Scientist: The target is a nitrogen regulatory protein of the P-II family, from Clostridia.

Target sequence: MNNHLIDNVEYLILIAGRKQKDALLSKICDIDCRIVNTIYGKGTVKCSYLMDMLGFVPEENKVIITCILPKDKTDAIFKILLNEFDFGRPNTGIAFTLPILGMAF

Starting minibinder: DKDFKFARPFELPKGYTLIIDQVQKGDTLTITFTLKDKDGNVIDQPTFEFDATDKVTRIYAELKVDDNGNQSSTVKTVEIN

Predicted complex (target, then binder):
Amino acid sequence: MNNHLIDNVEYLILIAGRKQKDALLSKICDIDCRIVNTIYGKGTVKCSYLMDMLGFVPEENKVIITCILPKDKTDAIFKILLNEFDFGRPNTGIAFTLPILGMAF
Amino acid sequence: DKDFKFARPFELPKGYTLIIDQVQKGDTLTITFTLKDKDGNVIDQPTFEFDATDKVTRIYAELKVDDNGNQSSTVKTVEIN
């Protein structure tokens, strides 16, 4: 039934301001990660404890980018987000990875 | 290996729980971040809504920090389309 299981992959979720979409996609493609979805929307942003901790983007117009990537590329993409997109500073964006096992594509 | 990681280095207060819940209903994708204190009270729950016509993965993820500051996580991924 399962012809091939995919191991050591993670699911990346990235939420950012819409203006940064093209730059982000370019960098994600440079590291050869598989983009699954690019979805536009709006977030309700309120003054909150989480906004201070996670660095939520204050801009109303947002994009979510989801990718599947090998686990060994997670550090590389995170370094790009921190160093080139300033994701370590407030009001920039949020990115996180989740483990996945045995996924159908 | 079960840990999920954020690009931004941040630390939850000890005993706190962060829940990330991504649900698609019709053409709307909703992502809710829920912060709970040591007693399980919801402190904050920002929500993002996106127009999603393609099928998107249902995600439920929970990150906890114990009284010693040790981080643990539980991830449930229901379906990837």
């Amino acid at each position: 039934m399962n012809n091939h299981l995919i191991d050591n992959v993670e699911y990346l979720i990235l939420i950012a301001g819409r203006k940064q979409k093209d730059a982000l996609l370019s960098k994600i493609c440079d590291i050869d990660c598989r983009i699954v979805n690019t979805i536009y929307g709006k977030g309700t942003v309120k003054c909150s404890y989480l906004m201070d901790m996670l660095g939520f983007v204050p801009e109303e117009n947002k994009v979510i980018i989801t990718c599947i990537l090998p686990k060994d590329k997670t550090d590389a993409i995170f370094k790009i987000l921190l160093n080139e997109f300033d994701f370590g500073r407030p009001n920039t964006g949020i990115a996180f990875t989740l483990p996945i096992l045995g996924m159908a594509f | 290996d079960k840990d999920f990681k954020f690009a931004r280095p941040f630390e939850l207060p000890k005993g706190y729980t962060l829940i990330i819940d991504q649900v698609q209903k019709g053409d709307t994708l909703t992502i809710t971040f829920t912060l709970k204190d040591k007693d399980g009270n919801v402190i904050d729950q920002p929500t993002f809504e996106f127009d999603a016509t393609d099928k998107v993965t249902r995600i439920y993820a929970e990150l906890k920090v114990d009284d010693n500051g040790n981080q643990s996580s539980t991830v449930k991924t229901v379906e990837i389309n």

All structures and binding outcomes here come from computation, and none has been measured.

Scientist: Predict what the binder edits T to V at position 47 and D to K at position 54 do to target engagement.

Colleague: Probably no change, so the starting design remains the incumbent. Binder residue 47, on the third strand, only grazes target T44 in either form, and valine adds a brush with G43. In a loop, K54 gives up aspartate's faint contact with target N37. Neither position seems to contribute much here.

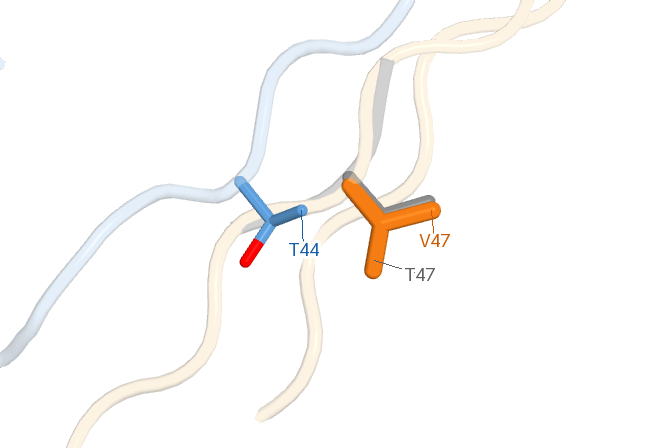
T to V at position 47 near target T44, with the old side chain gray, the new one orange and the target blue. The close-ups each come from a single predicted structure, whose polar contacts are dashed; the description keeps to bonds found in a majority of the models.

Scientist: Do T to P at position 57, T to G at position 77 and E to Q at position 79 reduce binding?

Colleague: No, they increase predicted binding, and this candidate becomes the incumbent. All are loop edits. P57 keeps threonine's contact with target Y11. G77 now skims target L5, P99 and L101, and Q79 rests against G102, where the old residues had no lasting contact. Binder D3 and V78 gain backbone hydrogen bonds to target L98 and P99, respectively. Glycine's flexibility may let the tail lie along the target, though the edits can't be separated.

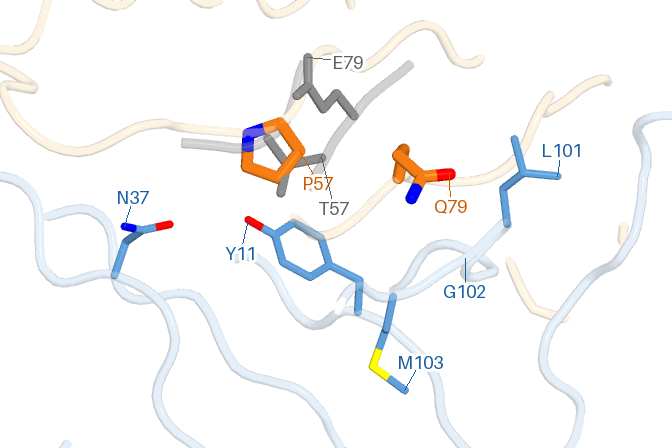
T to P at position 57 and E to Q at position 79, with target Y11, L101 and G102.

Scientist: Is the candidate with R to Q at position 8, F to V at position 33 and I to L at position 80 an improvement?

Colleague: No, it's predicted to be a large step backward. In the binder's opening loop, R8 lies against target L54, G55 and G88 and hydrogen-bonds to the R89 backbone; the shorter glutamine bonds to G93 instead. On the second strand, valine trades F33's hydrophobic contacts with target I15, L54 and F96 for L50. At the tail, leucine meets target F105 but loses I80's seat among Y11, I68, I100 and M103, along with its backbone bonds. Any of these could be costly.

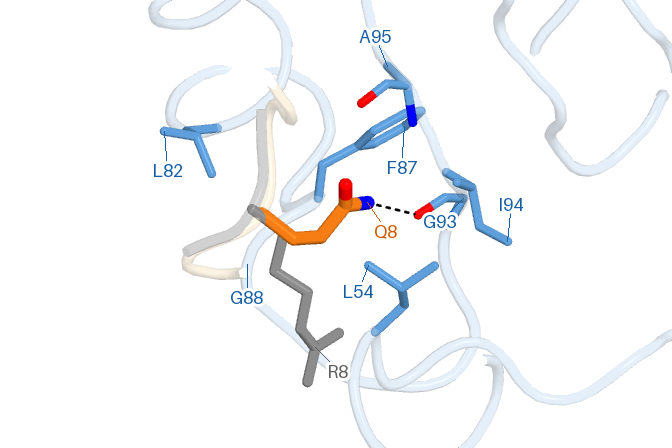
R to Q at position 8, with target L54, G88 and G93.

Scientist: Tell me plainly whether this set helps or harms: P to F at position 46, V to L at position 56, G to T at position 77 and Q to A at position 79.

Colleague: It harms predicted binding. In the binder's loops, F46 keeps target L50 and M51 while exchanging V45 for F56, and L56 adds N37 to I39. But A79 has only a light touch on target G102, T77 no longer reaches L5, and binder D3 loses its backbone bond to target L98. The larger hydrophobic residues apparently don't offset partly undoing the earlier tail edits.

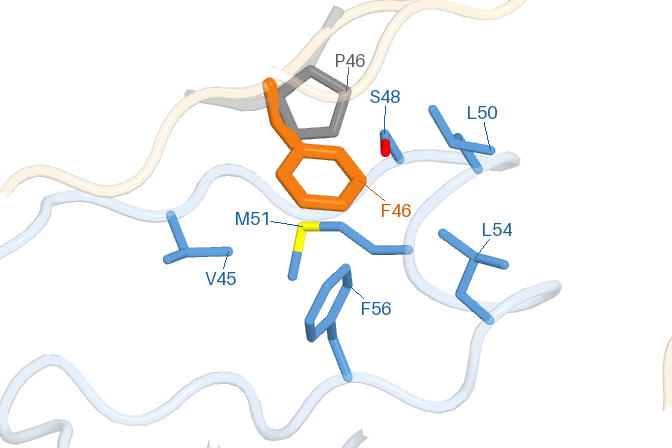
P to F at position 46, with target V45, L50, M51 and F56.

Scientist: What is the net effect of K to N at position 5, R to K at position 8, I to V at position 59 and G to Y at position 77?

Colleague: A net loss in modelled binding. N5 keeps target F78 and the backbone pairing with T97, but drops a further bond to T97. K8 retains the charge yet loses target L54 and the bond to R89, so charge alone may not replace arginine's reach. On the fourth strand, the smaller V59 leaves target I13 and L98 for Y11. Y77 merely brushes target L101.

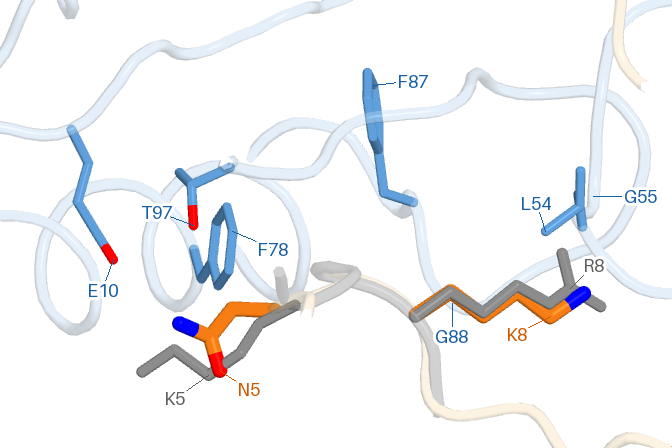
R to K at position 8 and K to N at position 5, with target L54, G88, F78 and T97.

Scientist: What do you predict for F to Y at position 6, R to Q at position 8 and F to T at position 50?

Colleague: Probably much weaker engagement, and the binder shifts on the target. In the opening loop, Y6 keeps target F96 but loses L54 and I94, a greasy patch that may not suit a hydroxyl. Q8 loses the bond to target R89. On the third strand, F50 covers target I39 through G41 and K62 through I64, whereas the small, polar threonine keeps only I39.

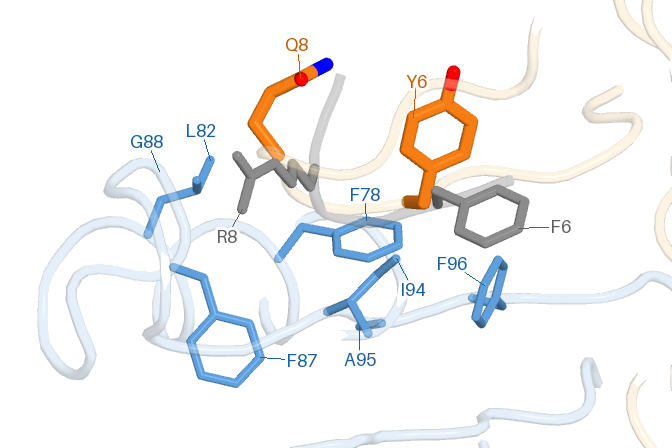
R to Q at position 8 and F to Y at position 6, with target G88, I94 and F96.

Scientist: Do V to Y at position 56 and K to I at position 76 reduce binding?

Colleague: Yes, the prediction is that they do. Y56 keeps target I39 and adds N37, while I76, on the fifth strand, loses lysine's slight contact with target L101. Farther away, binder D3 loses its salt bridge with target K71. The local contacts don't clearly explain the decline.

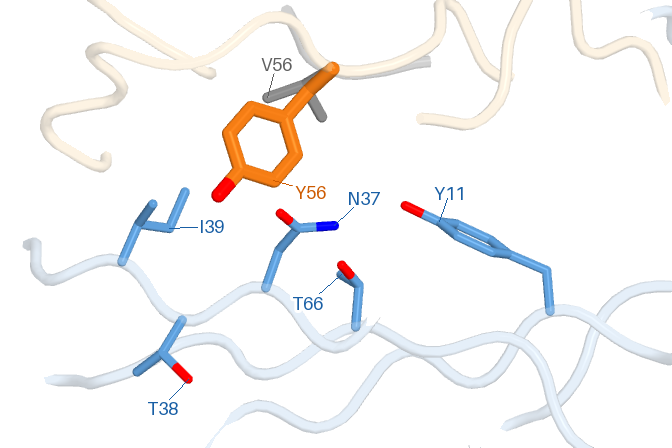
V to Y at position 56, with target N37 and I39.

Scientist: Would R to G at position 8 with F to K at position 50 improve on the incumbent?

Colleague: No, it's a big step backward in computed binding, and the binder changes position. Glycine has no side chain to replace R8's contact with target L54 or its bond to R89. K50 keeps only target I39, suggesting that a flexible, charged chain is a poor substitute for a ring on that largely nonpolar surface.

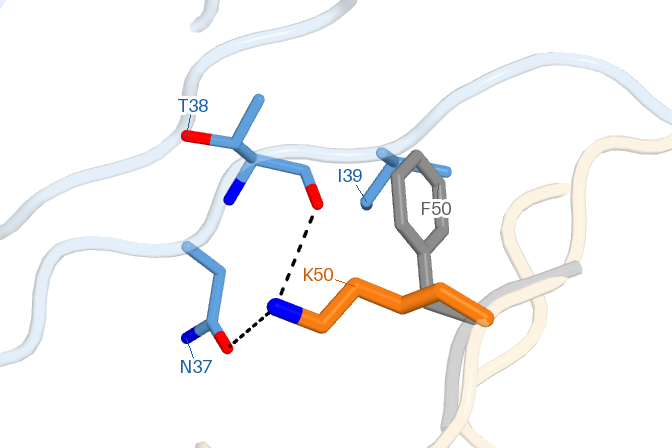
F to K at position 50, with the old binder laid onto the new pose, beside target N37, T38 and I39.

Scientist: Do these help or harm: A to I at position 7, L to V at position 12, I to A at position 31 and F to H at position 48?

Colleague: They're predicted to harm binding badly. No reliable bound arrangement emerges, so only the old contacts are known. A7 fits against target F78 and A95 while pairing with the A95 backbone, and isoleucine might crowd that spot. The other edits shrink or add polarity to hydrophobic contacts: binder L12 with target M53, I31 with target I64, and F48 with target V45, M51 and K62.

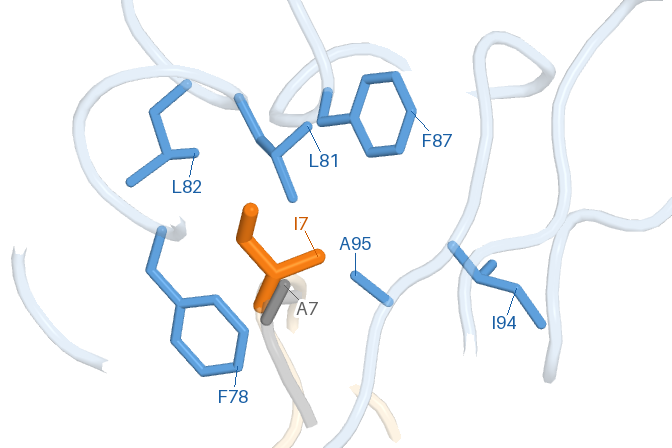
A to I at position 7, with target F78 and A95.

Scientist: What is the net effect of E to Y at position 11 and A to L at position 52?

Colleague: A large net loss in predicted binding. These loop residues stay peripheral despite growing, with 11 just skimming target M53 and 52 just skimming target I39. Elsewhere, binder L12 loses target M53, and binder D3 and V75 lose contacts with target L98. The bulk may disturb the fit indirectly, but the edited residues' contacts don't account for so large a drop.

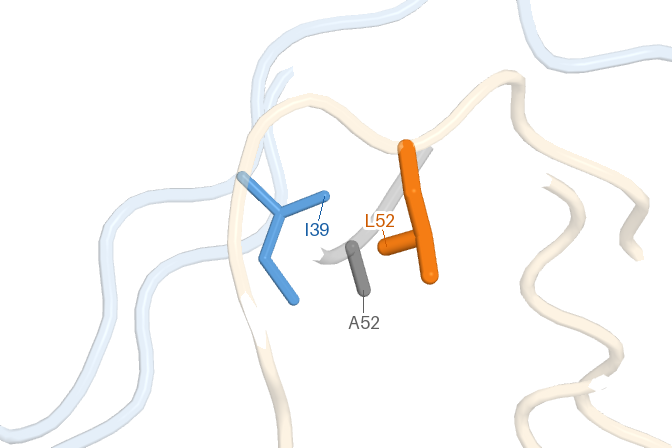
A to L at position 52, with target I39.

Scientist: Predict the consequence of P to G at position 46 and K to R at position 76.

Colleague: Probably weaker engagement. P46 nestles against target V45, L50 and M51, while glycine only grazes S48 and M51. Losing proline's ring plausibly costs both nonpolar surface and loop stiffness. R76 makes no lasting contact, and nearby binder V78 loses its backbone bonds to target P99 and L101, so either edit could matter.

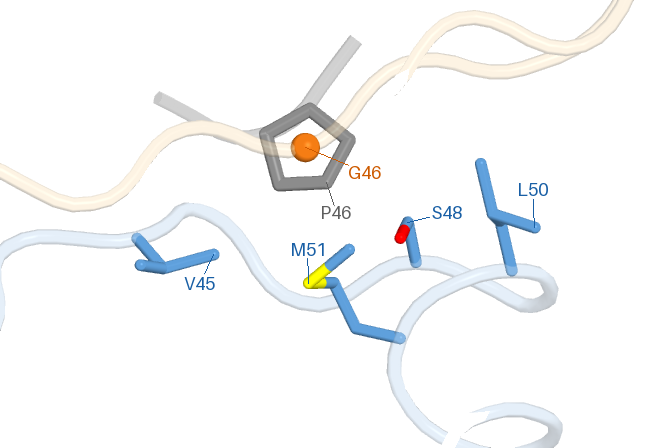
P to G at position 46, with target V45, S48, L50 and M51.

Scientist: Do F to S at position 4, L to V at position 29 and E to D at position 49 reduce binding?

Colleague: Yes, sharply, according to the prediction, which yields no dependable complex. In the opening loop, serine would remove the ring that F4 sets against target L98. On the second strand, L29 only skims target I39 and I64. E49 pairs its backbone with target K42, and aspartate is generally less suited to a strand. The cause can't be narrowed further.

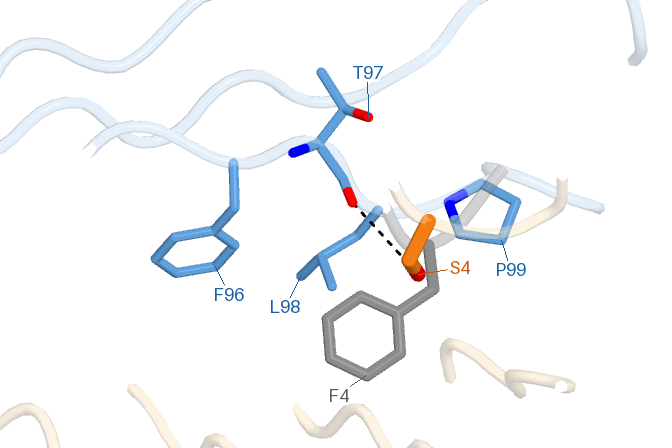
F to S at position 4, with target F96, T97 and L98.

Scientist: Is the candidate with K to S at position 2, K to R at position 5, T to V at position 47 and D to P at position 51 an improvement?

Colleague: Yes, a predicted improvement, and it becomes the incumbent. Position 2 stays free of steady contact. R5 keeps lysine's contacts and adds a salt bridge to target D75. V47 now forms backbone hydrogen bonds with target T44, although P51, lacking an amide hydrogen, loses the backbone bond to target Y40. Valine suits strands, but it brought no predicted gain in the first candidate, so its effect may depend on context.

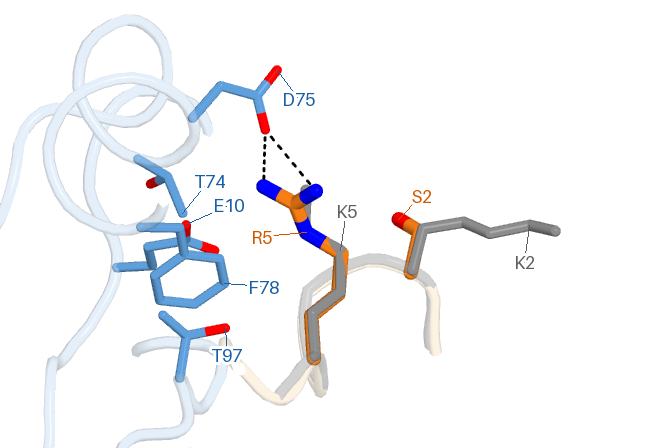
K to R at position 5 and K to S at position 2, with target D75, F78 and T97.

Scientist: Plainly, do R to E at position 5 and I to E at position 43 help or harm?

Colleague: They help predicted binding, making this the incumbent. E5 gives up the salt bridge to target D75 but keeps F78 and the bonds to T97, so that bridge appears dispensable. Loop residue 43 goes from no steady contact to brushing target S48 and L50. Binder P13 and Y16 now meet target L50, and binder L18 moves to target M51. That repacking may matter, though other contacts are lost.

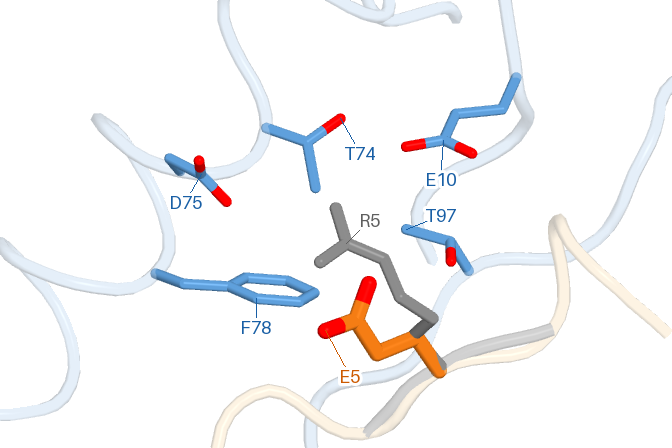
R to E at position 5, with target D75, F78 and T97.

Scientist: What is the net effect of D to E at position 3, L to E at position 18, F to D at position 33 and A to V at position 61?

Colleague: A severe net loss in expected binding, with no trustworthy placement of the binder. On the first and second strands, L18 meets target M51 and F33 meets target I15, L54, F56 and I94. Burying carboxylates there would probably be costly and might upset the binder's fold. Lengthening D3 could also disturb its salt bridge with target K71, while A61, on the fourth strand, only grazes target L98.

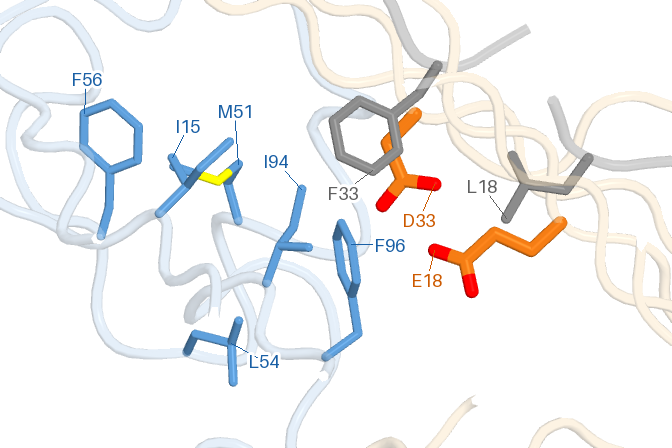
F to D at position 33 and L to E at position 18, with target I15, M51, L54 and F56.

Scientist: Predict the consequence of F to A at position 4 and I to V at position 80.

Colleague: Probably far weaker engagement. F4 lies against target F96 and L98, whereas alanine only brushes T97 and L98, and neighboring binder D3 loses its bridge to target K71. V80 keeps target Y11, M103 and the backbone bonds, exchanging I68 for I100. The lost ring looks the likelier cause, though it isn't isolated.

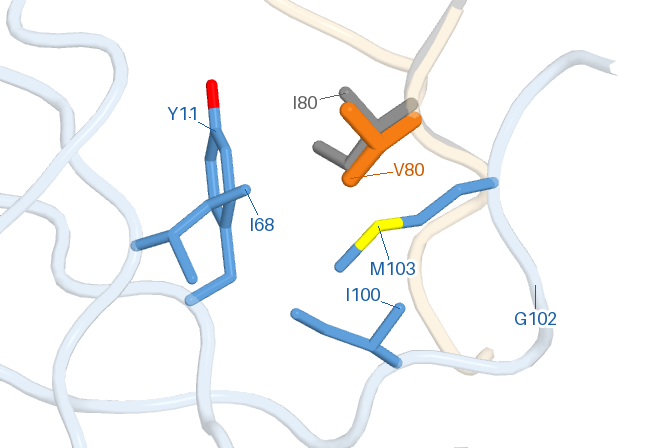
I to V at position 80, with target Y11, I68, I100 and M103.

Scientist: Which design is best overall?

Colleague: The one that gains E5 and E43 and also carries S2, V47, P51, P57, G77 and Q79. It is predicted to bind far better than the start, with a confidently modelled interface.

Final sequence: DSDFEFARPFELPKGYTLIIDQVQKGDTLTITFTLKDKDGNVEDQPVFEFPATDKVPRIYAELKVDDNGNQSSTVKGVQIN

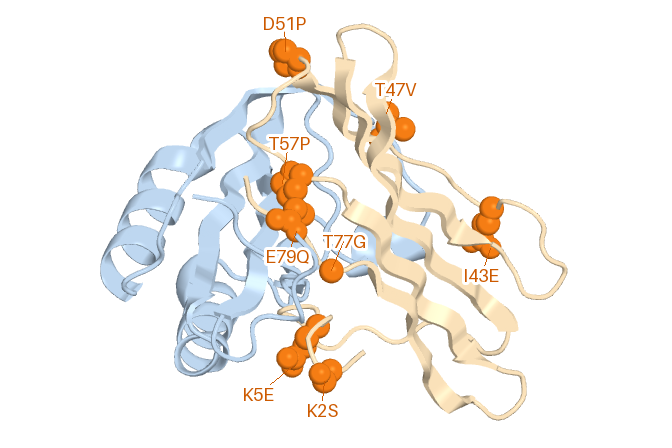
The final complex, with the target pale blue, the binder pale orange and side chains that differ from the start as orange spheres.

Scientist: What does this target want from a binder?

Colleague: The predictions favor backbone pairing supported by hydrophobic side chains. Binder D3, E5 and A7 pair along target A95 to L98, binder V47 and E49 with target T44 and K42, and binder V78 to I80 along target P99 to A104.

They favor phenylalanines at binder positions 4, 6 and 33 for the target's nonpolar surface around L54, I94, F96 and L98, and at 48 and 50 for target I39, G41 and K62 to I64. They also favor a small residue at 7, arginine at 8 to reach the target's backbone, proline at 46, hydrophobic residues at 18, 59 and 80, and glycine at 77 with glutamine at 79. Position 5 tolerates either charge.

They disfavor shrinking those rings, putting charges on the hydrophobic face, and adding bulk at peripheral positions such as 11, 52 and 56. Because the edits come in groups, each single-position preference remains an inference.